Substitutions in a minibinder against an Aliarcobacter InaA family protein

The target was a lipopolysaccharide kinase InaA family protein from Aliarcobacter, possibly a single domain of it. The site centred on an exposed β-strand edge and the largely hydrophobic side chains beside it.

Target sequence: MYTFFKKSKAQKSYEYALKINEFTPKPIGFIEFYKYGLLDESYFLSEKFDYNFTIREPLLDINFPNKNEILKSFAKFTFDLHQAGIFHFDYSPGNILIKEENNNFIFKIVDINRMKFFDLELDDRLKNFSKLWAKDDDLKIIIKEYAKFLKVDENELITRAINFSHKHKAKINLKKRLKGKKVVD

Starting binder, 67 residues: QETETYYYTSDELGPGTSAELTVTRTDDGVSITVTLDIDASDDDLDDEAKEEAMQKLFDKALKLIEQ

Modelled complex:
Amino acid sequence: MYTFFKKSKAQKSYEYALKINEFTPKPIGFIEFYKYGLLDESYFLSEKFDYNFTIREPLLDINFPNKNEILKSFAKFTFDLHQAGIFHFDYSPGNILIKEENNNFIFKIVDINRMKFFDLELDDRLKNFSKLWAKDDDLKIIIKEYAKFLKVDENELITRAINFSHKHKAKINLKKRLKGKKVVD
Amino acid sequence: QETETYYYTSDELGPGTSAELTVTRTDDGVSITVTLDIDASDDDLDDEAKEEAMQKLFDKALKLIEQ
């Protein structure tokens, strides 16, 4: 006799956190609630990561302290993530935590239950930056540094990444206009 | 891998409510499965009482994780 169980969001987050190690806060465990044999609620628990800000703050404030250094370090972090075959499905600013320590920037990602693991092709890598909603100038800084690690021409990568970013913004802004919501860049 | 099971009855959780907490501990961490049994025919229980039982169980699970 066989019982089929789907893994919860919390169990996935726990297992993925164990798999991706230093890229995310250290996992502690998870809790699952079942009612009538069905999963009801689940909770993933990790060690508190005492971060100072997210990538959102440097991306929104042109005068953010050490902005260029942060964006370059972020490019390295993202390259290392991609080299490990890790594709974060929701790579948005609120999910990228930053701790400043001893003139270094430590990055960890959260909201990891929908991640995918495969050998990322160039388009996958560049599309992953689109959910940042970065302005073109900031995206250029990030991709210029990223391109150094791939040993690929930076101008082609920058052009492609900006195109993916614009397509994402246009898609979401069109949906907002159809719903009568405010459009932001 | 170590597994422990804890049982809570209506005396602790309120009328029509019981639960089983299964704790699994490994070298990597802790998982807890809470199997909650609320008598479905006892819909007279108000939402506040049901949420209080859920909160009690969540607090018990957190305590077991923190051990």

All structures and outcomes were computed, not measured, with each substitution's effect inferred from the predicted interface.

At the start, the binder's third strand paired with the target edge, with backbone hydrogen bonds from V30, I32, V34 and L36 to target I28, F30, E32 and Y34. The binder's helix lay over target I31, F33, Y43 and L45. Each mutant was made from the best binder so far, called the parent, and only improvements were carried forward.

T35→P changed a binder strand residue that only grazed target Y34. It made predicted binding far weaker. The mutant could not be placed reliably on the target. Proline lacks an amide hydrogen and restricts the backbone, so it probably distorted the pairing strand.

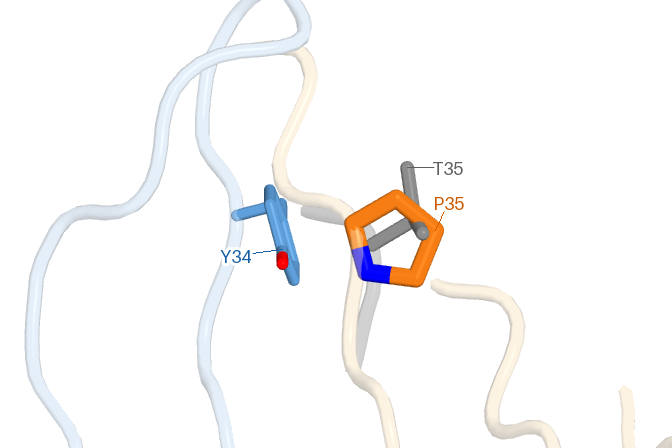
T35→P laid onto the parent's pose near target Y34, with the old side chain gray, the new one orange and target residues blue. Each close-up shows one of several predicted models, with close polar atoms joined by dashes; the text goes by what most predictions agree on, which may be fewer bonds.

V34→A and F58→I came together. Binder V34 had paired with target E32 and Y34 and touched F33, while binder F58 rested against target I31, F33 and Y43. The target was predicted to be bound far worse than by the parent. No dependable pose emerged; shrinking both side chains may have hollowed out the packing around target F33.

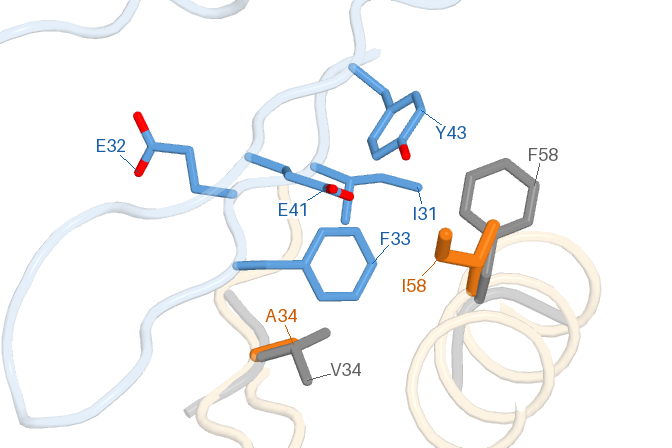
V34→A and F58→I with target I31, E32, F33, E41 and Y43.

D28→H altered a binder loop residue touching target Y14 and L18, and I32→F a strand residue paired with target F30 and E32 and lying against I31. Modelled binding was reduced. Both new residues kept those contacts, and salt bridges appeared elsewhere, but binder A61 and I65 left target I31, and binder L36 left target K35. The phenylalanine may have wedged the helix away.

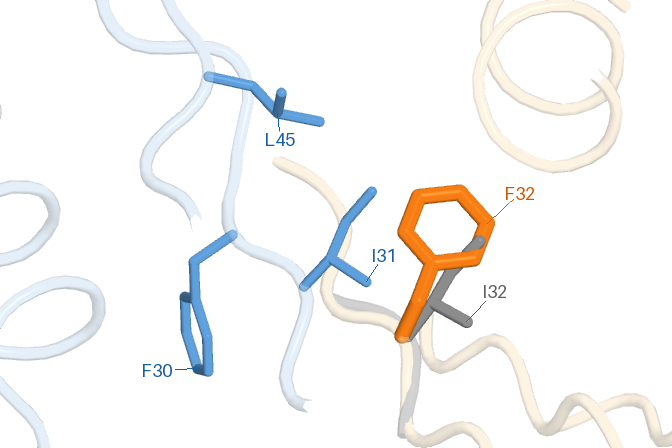
I32→F with target F30, I31 and L45.

Y7→D changed a binder first-strand residue with no steady target contact, and M54→N a helix residue lying on target F33. Together they made predicted binding stronger, and this mutant became the parent. D7 stayed off the interface, while N54 just brushed target F33 and K35. The contacts did not explain the gain or assign it to either substitution.

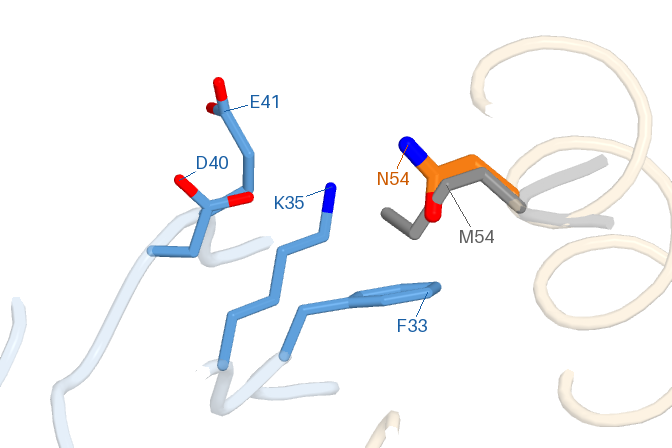
M54→N with target F33, K35, D40 and E41.

V30→L and T33→I both fell in the binder's pairing strand, where V30 had hydrogen-bonded to target I28 and F30, and T33 had touched target Y34. The target was expected to be bound far worse than by the parent. The pairing survived and I33 also reached target E32, but binder A61 and I65 again lost target I31, and binder L36 lost target K35. Extra bulk on the strand may have shifted the helix.

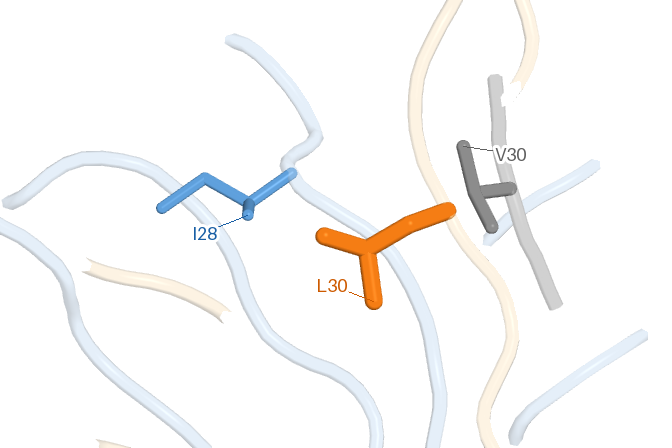
V30→L with target I28.

I32→L changed the binder strand residue against target I31, and N54→L the helix residue skimming target F33 and K35. Predicted binding was greatly reduced. With no trustworthy pose, contacts could not explain the loss. Leucine favors strands less than isoleucine does, which possibly contributed.

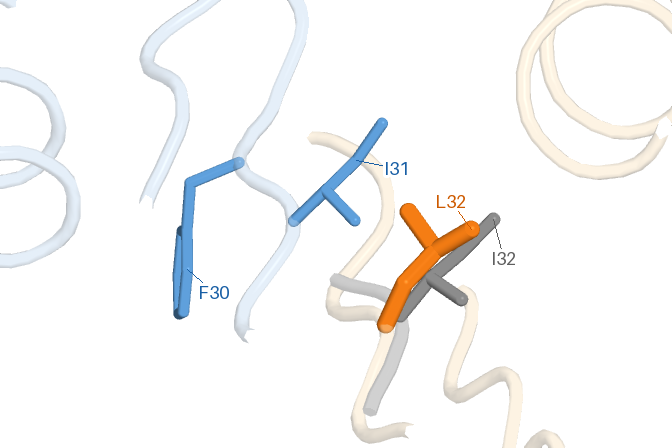
I32→L laid onto the parent's pose, with target F30 and I31.

S31→A, alone, changed a binder strand residue resting on target F30. It made computed binding stronger and was carried forward. A31 kept the same contact, so losing the hydroxyl probably gave a better nonpolar match to the aromatic ring.

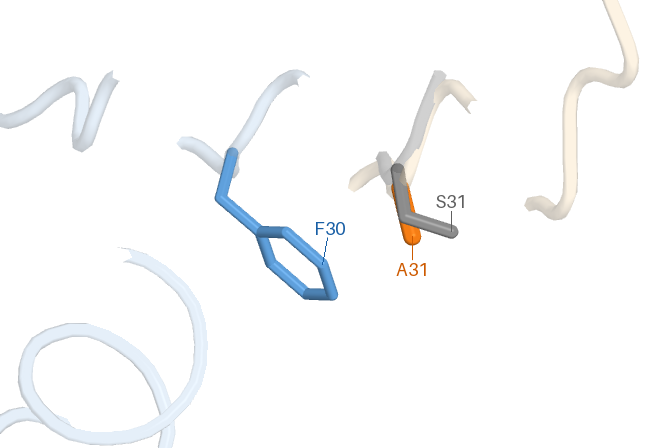
S31→A with target F30.

V30→A and I38→E lay near opposite ends of the binder strand. V30 had paired with target I28 and F30, and the I38 backbone had hydrogen-bonded to target Y36. The target was predicted to be bound about as well as by the parent, which was retained. A30 preserved the pairing, while E38 traded its hydrogen bond for a salt bridge with target K35. Binder position 30 seemed to work mainly through its backbone.

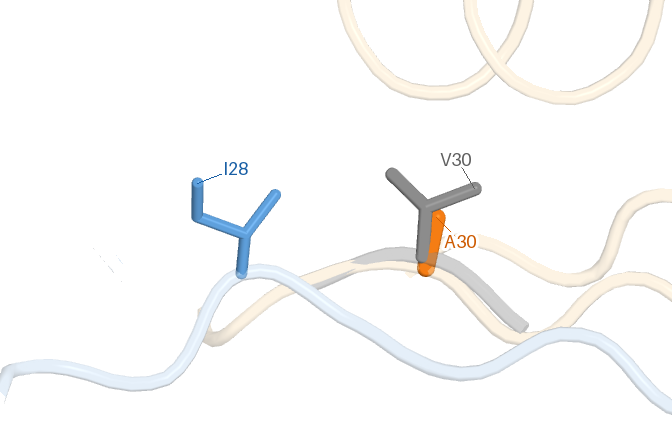
V30→A with target I28.

G29→A and L36→M were also in that strand. Binder G29 had made a backbone hydrogen bond to target Y14, and binder L36 had paired with target Y34 and touched K35. Computed binding was reduced. A29 leaned on target Y14 without the hydrogen bond, while M36 kept the old contacts and added target F33. The lost bond may have outweighed this and other new contacts around target K35 and Y36, though neither substitution was tested alone.

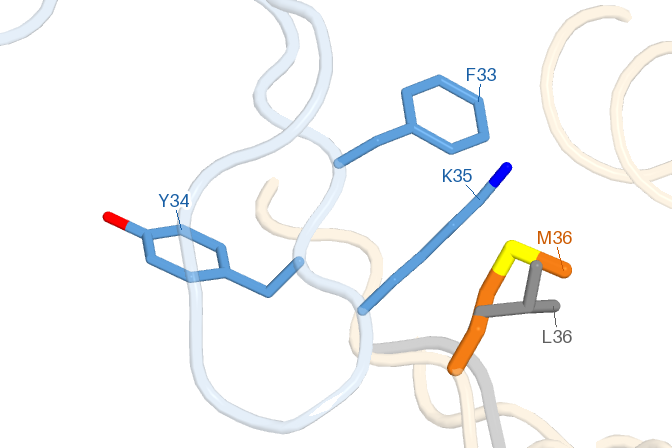
L36→M with target F33, Y34 and K35.

L57→F and F58→Y changed neighbors on the binder helix. Both had touched target F33, and F58 also met target I31 and Y43. The pair made predicted binding far weaker. F57 stayed on target F33 but Y58 lost it, although binder L62 gained target L45. An added ring and hydroxyl probably fitted poorly in this hydrophobic cluster.

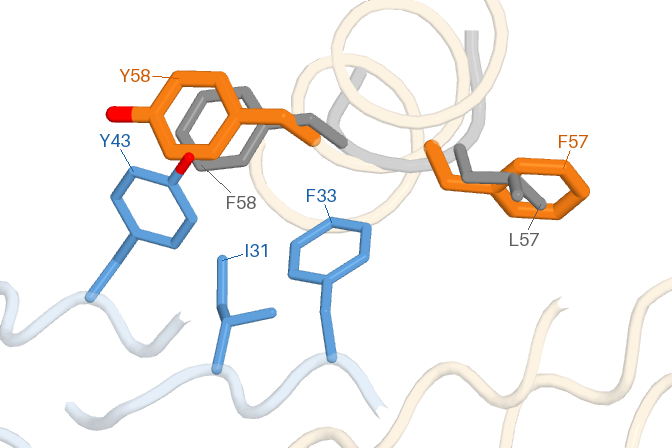
L57→F and F58→Y with target I31, F33 and Y43.

I65→M and E66→L sat at the end of the binder helix, where I65 had touched target I31 and L45 and E66 had no lasting contact. The target was predicted to be bound better than by the parent, and both substitutions were kept. M65 spread across target I28, G29, F30, I31 and L45, and L66 reached target Y2 and I28. Binder L36 also gained target F33. Wider hydrophobic coverage likely explained the pair's benefit.

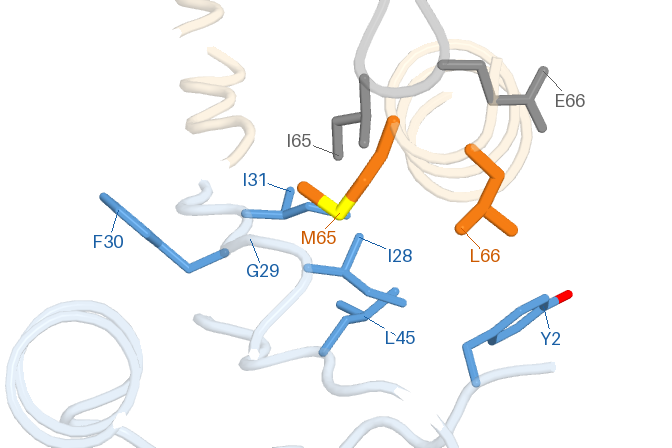
I65→M and E66→L with target Y2, I28, G29, F30, I31 and L45.

A31→T changed the binder residue on target F30, and F58→G the one now nestled among target F4, I31, F33 and Y43. Modelled binding was reduced. T31 still met target F30, but G58 hardly reached target F33, which binder L36 and L57 also lost. Removing the ring probably left a cavity, and glycine may have loosened the helix.

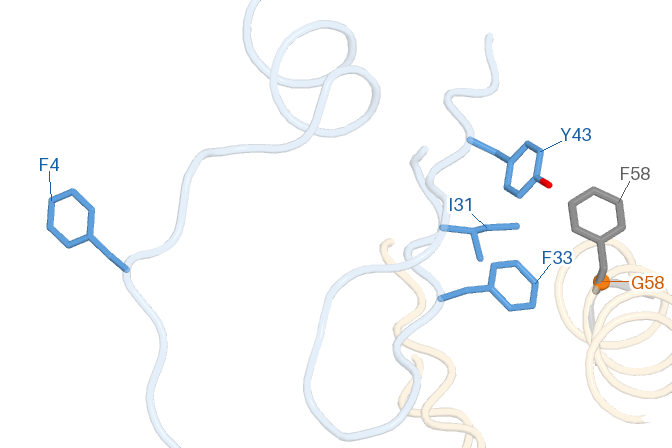
F58→G with target F4, I31, F33 and Y43.

D28→W replaced the binder loop residue lying against target L18. It made predicted binding weaker. W28 kept that contact and added a backbone hydrogen bond to target Y14, so the contacts did not account for the decline.

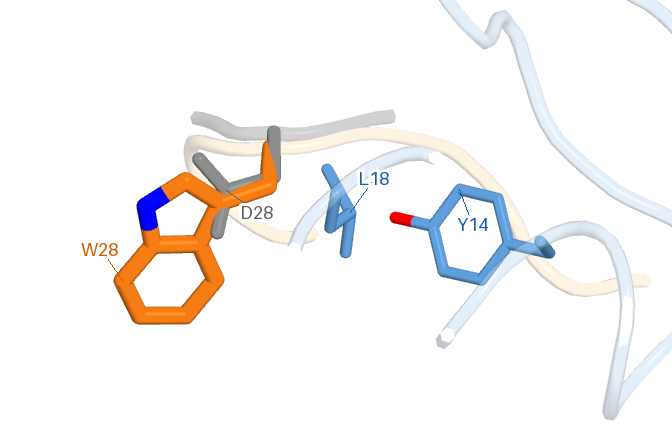
D28→W with target Y14 and L18.

N54→G and F58→S were both in the binder helix. N54 by now hydrogen-bonded to target K35, and F58 touched target F4, I31, F33 and Y43. The target was expected to be bound worse than by the parent. G54 made no stable contact, S58 only grazed target F33, and binder L36 and L57 again lost that ring. Lost aromatic packing was a plausible cause, alongside the missing hydrogen bond.

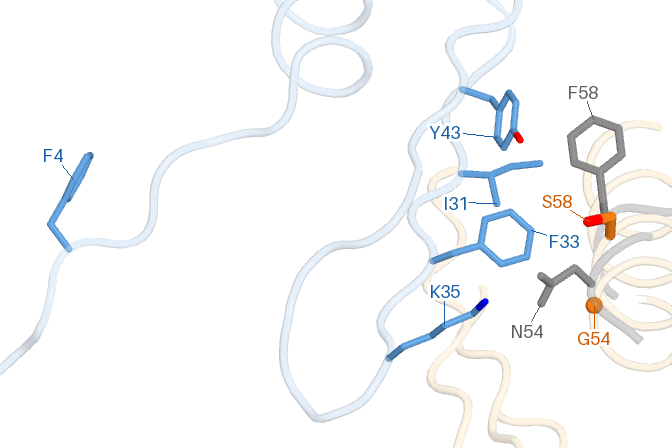
N54→G and F58→S with target F4, I31, F33, K35 and Y43.

N54→Q lengthened the binder side chain that hydrogen-bonded to target K35. Predicted binding was essentially unchanged, and the parent stayed. Q54 kept that bond, added one to target E41 and touched target F33, which binder L36 lost. The position apparently accepted either amide.

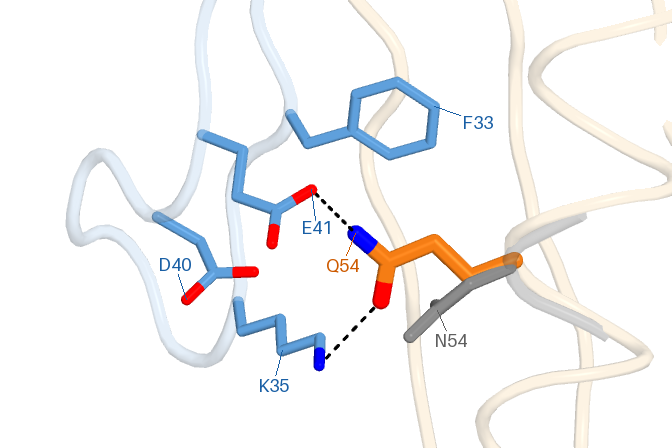
N54→Q with target F33, K35, D40 and E41.

V34→R was combined with F58→Y. Binder V34 had paired with target E32 and Y34 and touched F33, and binder F58 had contacted target F4, I31, F33 and Y43. They made computed binding far weaker. No reliable complex was obtained. A long charged side chain and a hydroxyl probably suited this nonpolar patch poorly.

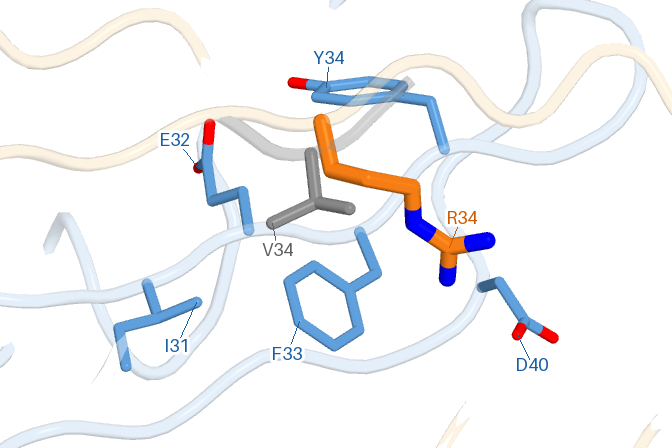
V34→R with target I31, E32, F33, Y34 and D40.

The best design overall carried Y7→D, S31→A, M54→N, I65→M and E66→L. It was predicted to bind far better than the starting binder, and its interface was modelled with confidence.

Final binder: QETETYDYTSDELGPGTSAELTVTRTDDGVAITVTLDIDASDDDLDDEAKEEANQKLFDKALKLMLQ

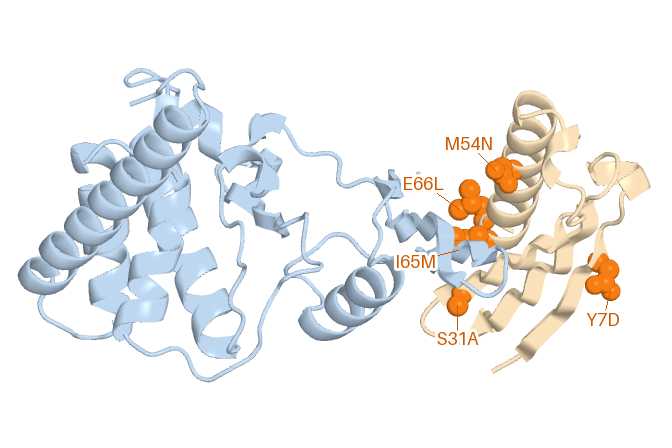
The final complex, with the target pale blue, the binder pale orange and side chains that differ from the start as orange spheres.

The predictions favored a binder that paired a regular strand with target I28 through Y34 and covered the adjacent hydrophobic surface with a helix. On the binder strand, that meant backbone pairing at 30, 32, 34 and 36, with valine or alanine at 30, β-branched I32 and V34, and leucine at 36. It also meant glycine at 29 beside target Y14 and alanine at 31 against target F30. On the binder helix, they favored an amide at 54 near target K35, leucine at 57, phenylalanine at 58 among the target's aromatic rings, and methionine and leucine at 65 and 66 around target I28.

They disfavored proline in the pairing strand and tryptophan at binder 28. Mutants with more bulk at binder 30 or 32, alanine or arginine at 34, or any tested replacement of F58 also fared worse, though those substitutions always came in pairs. Added contacts alone did not ensure better predicted binding, particularly when packing on target I31 or F33 was lost.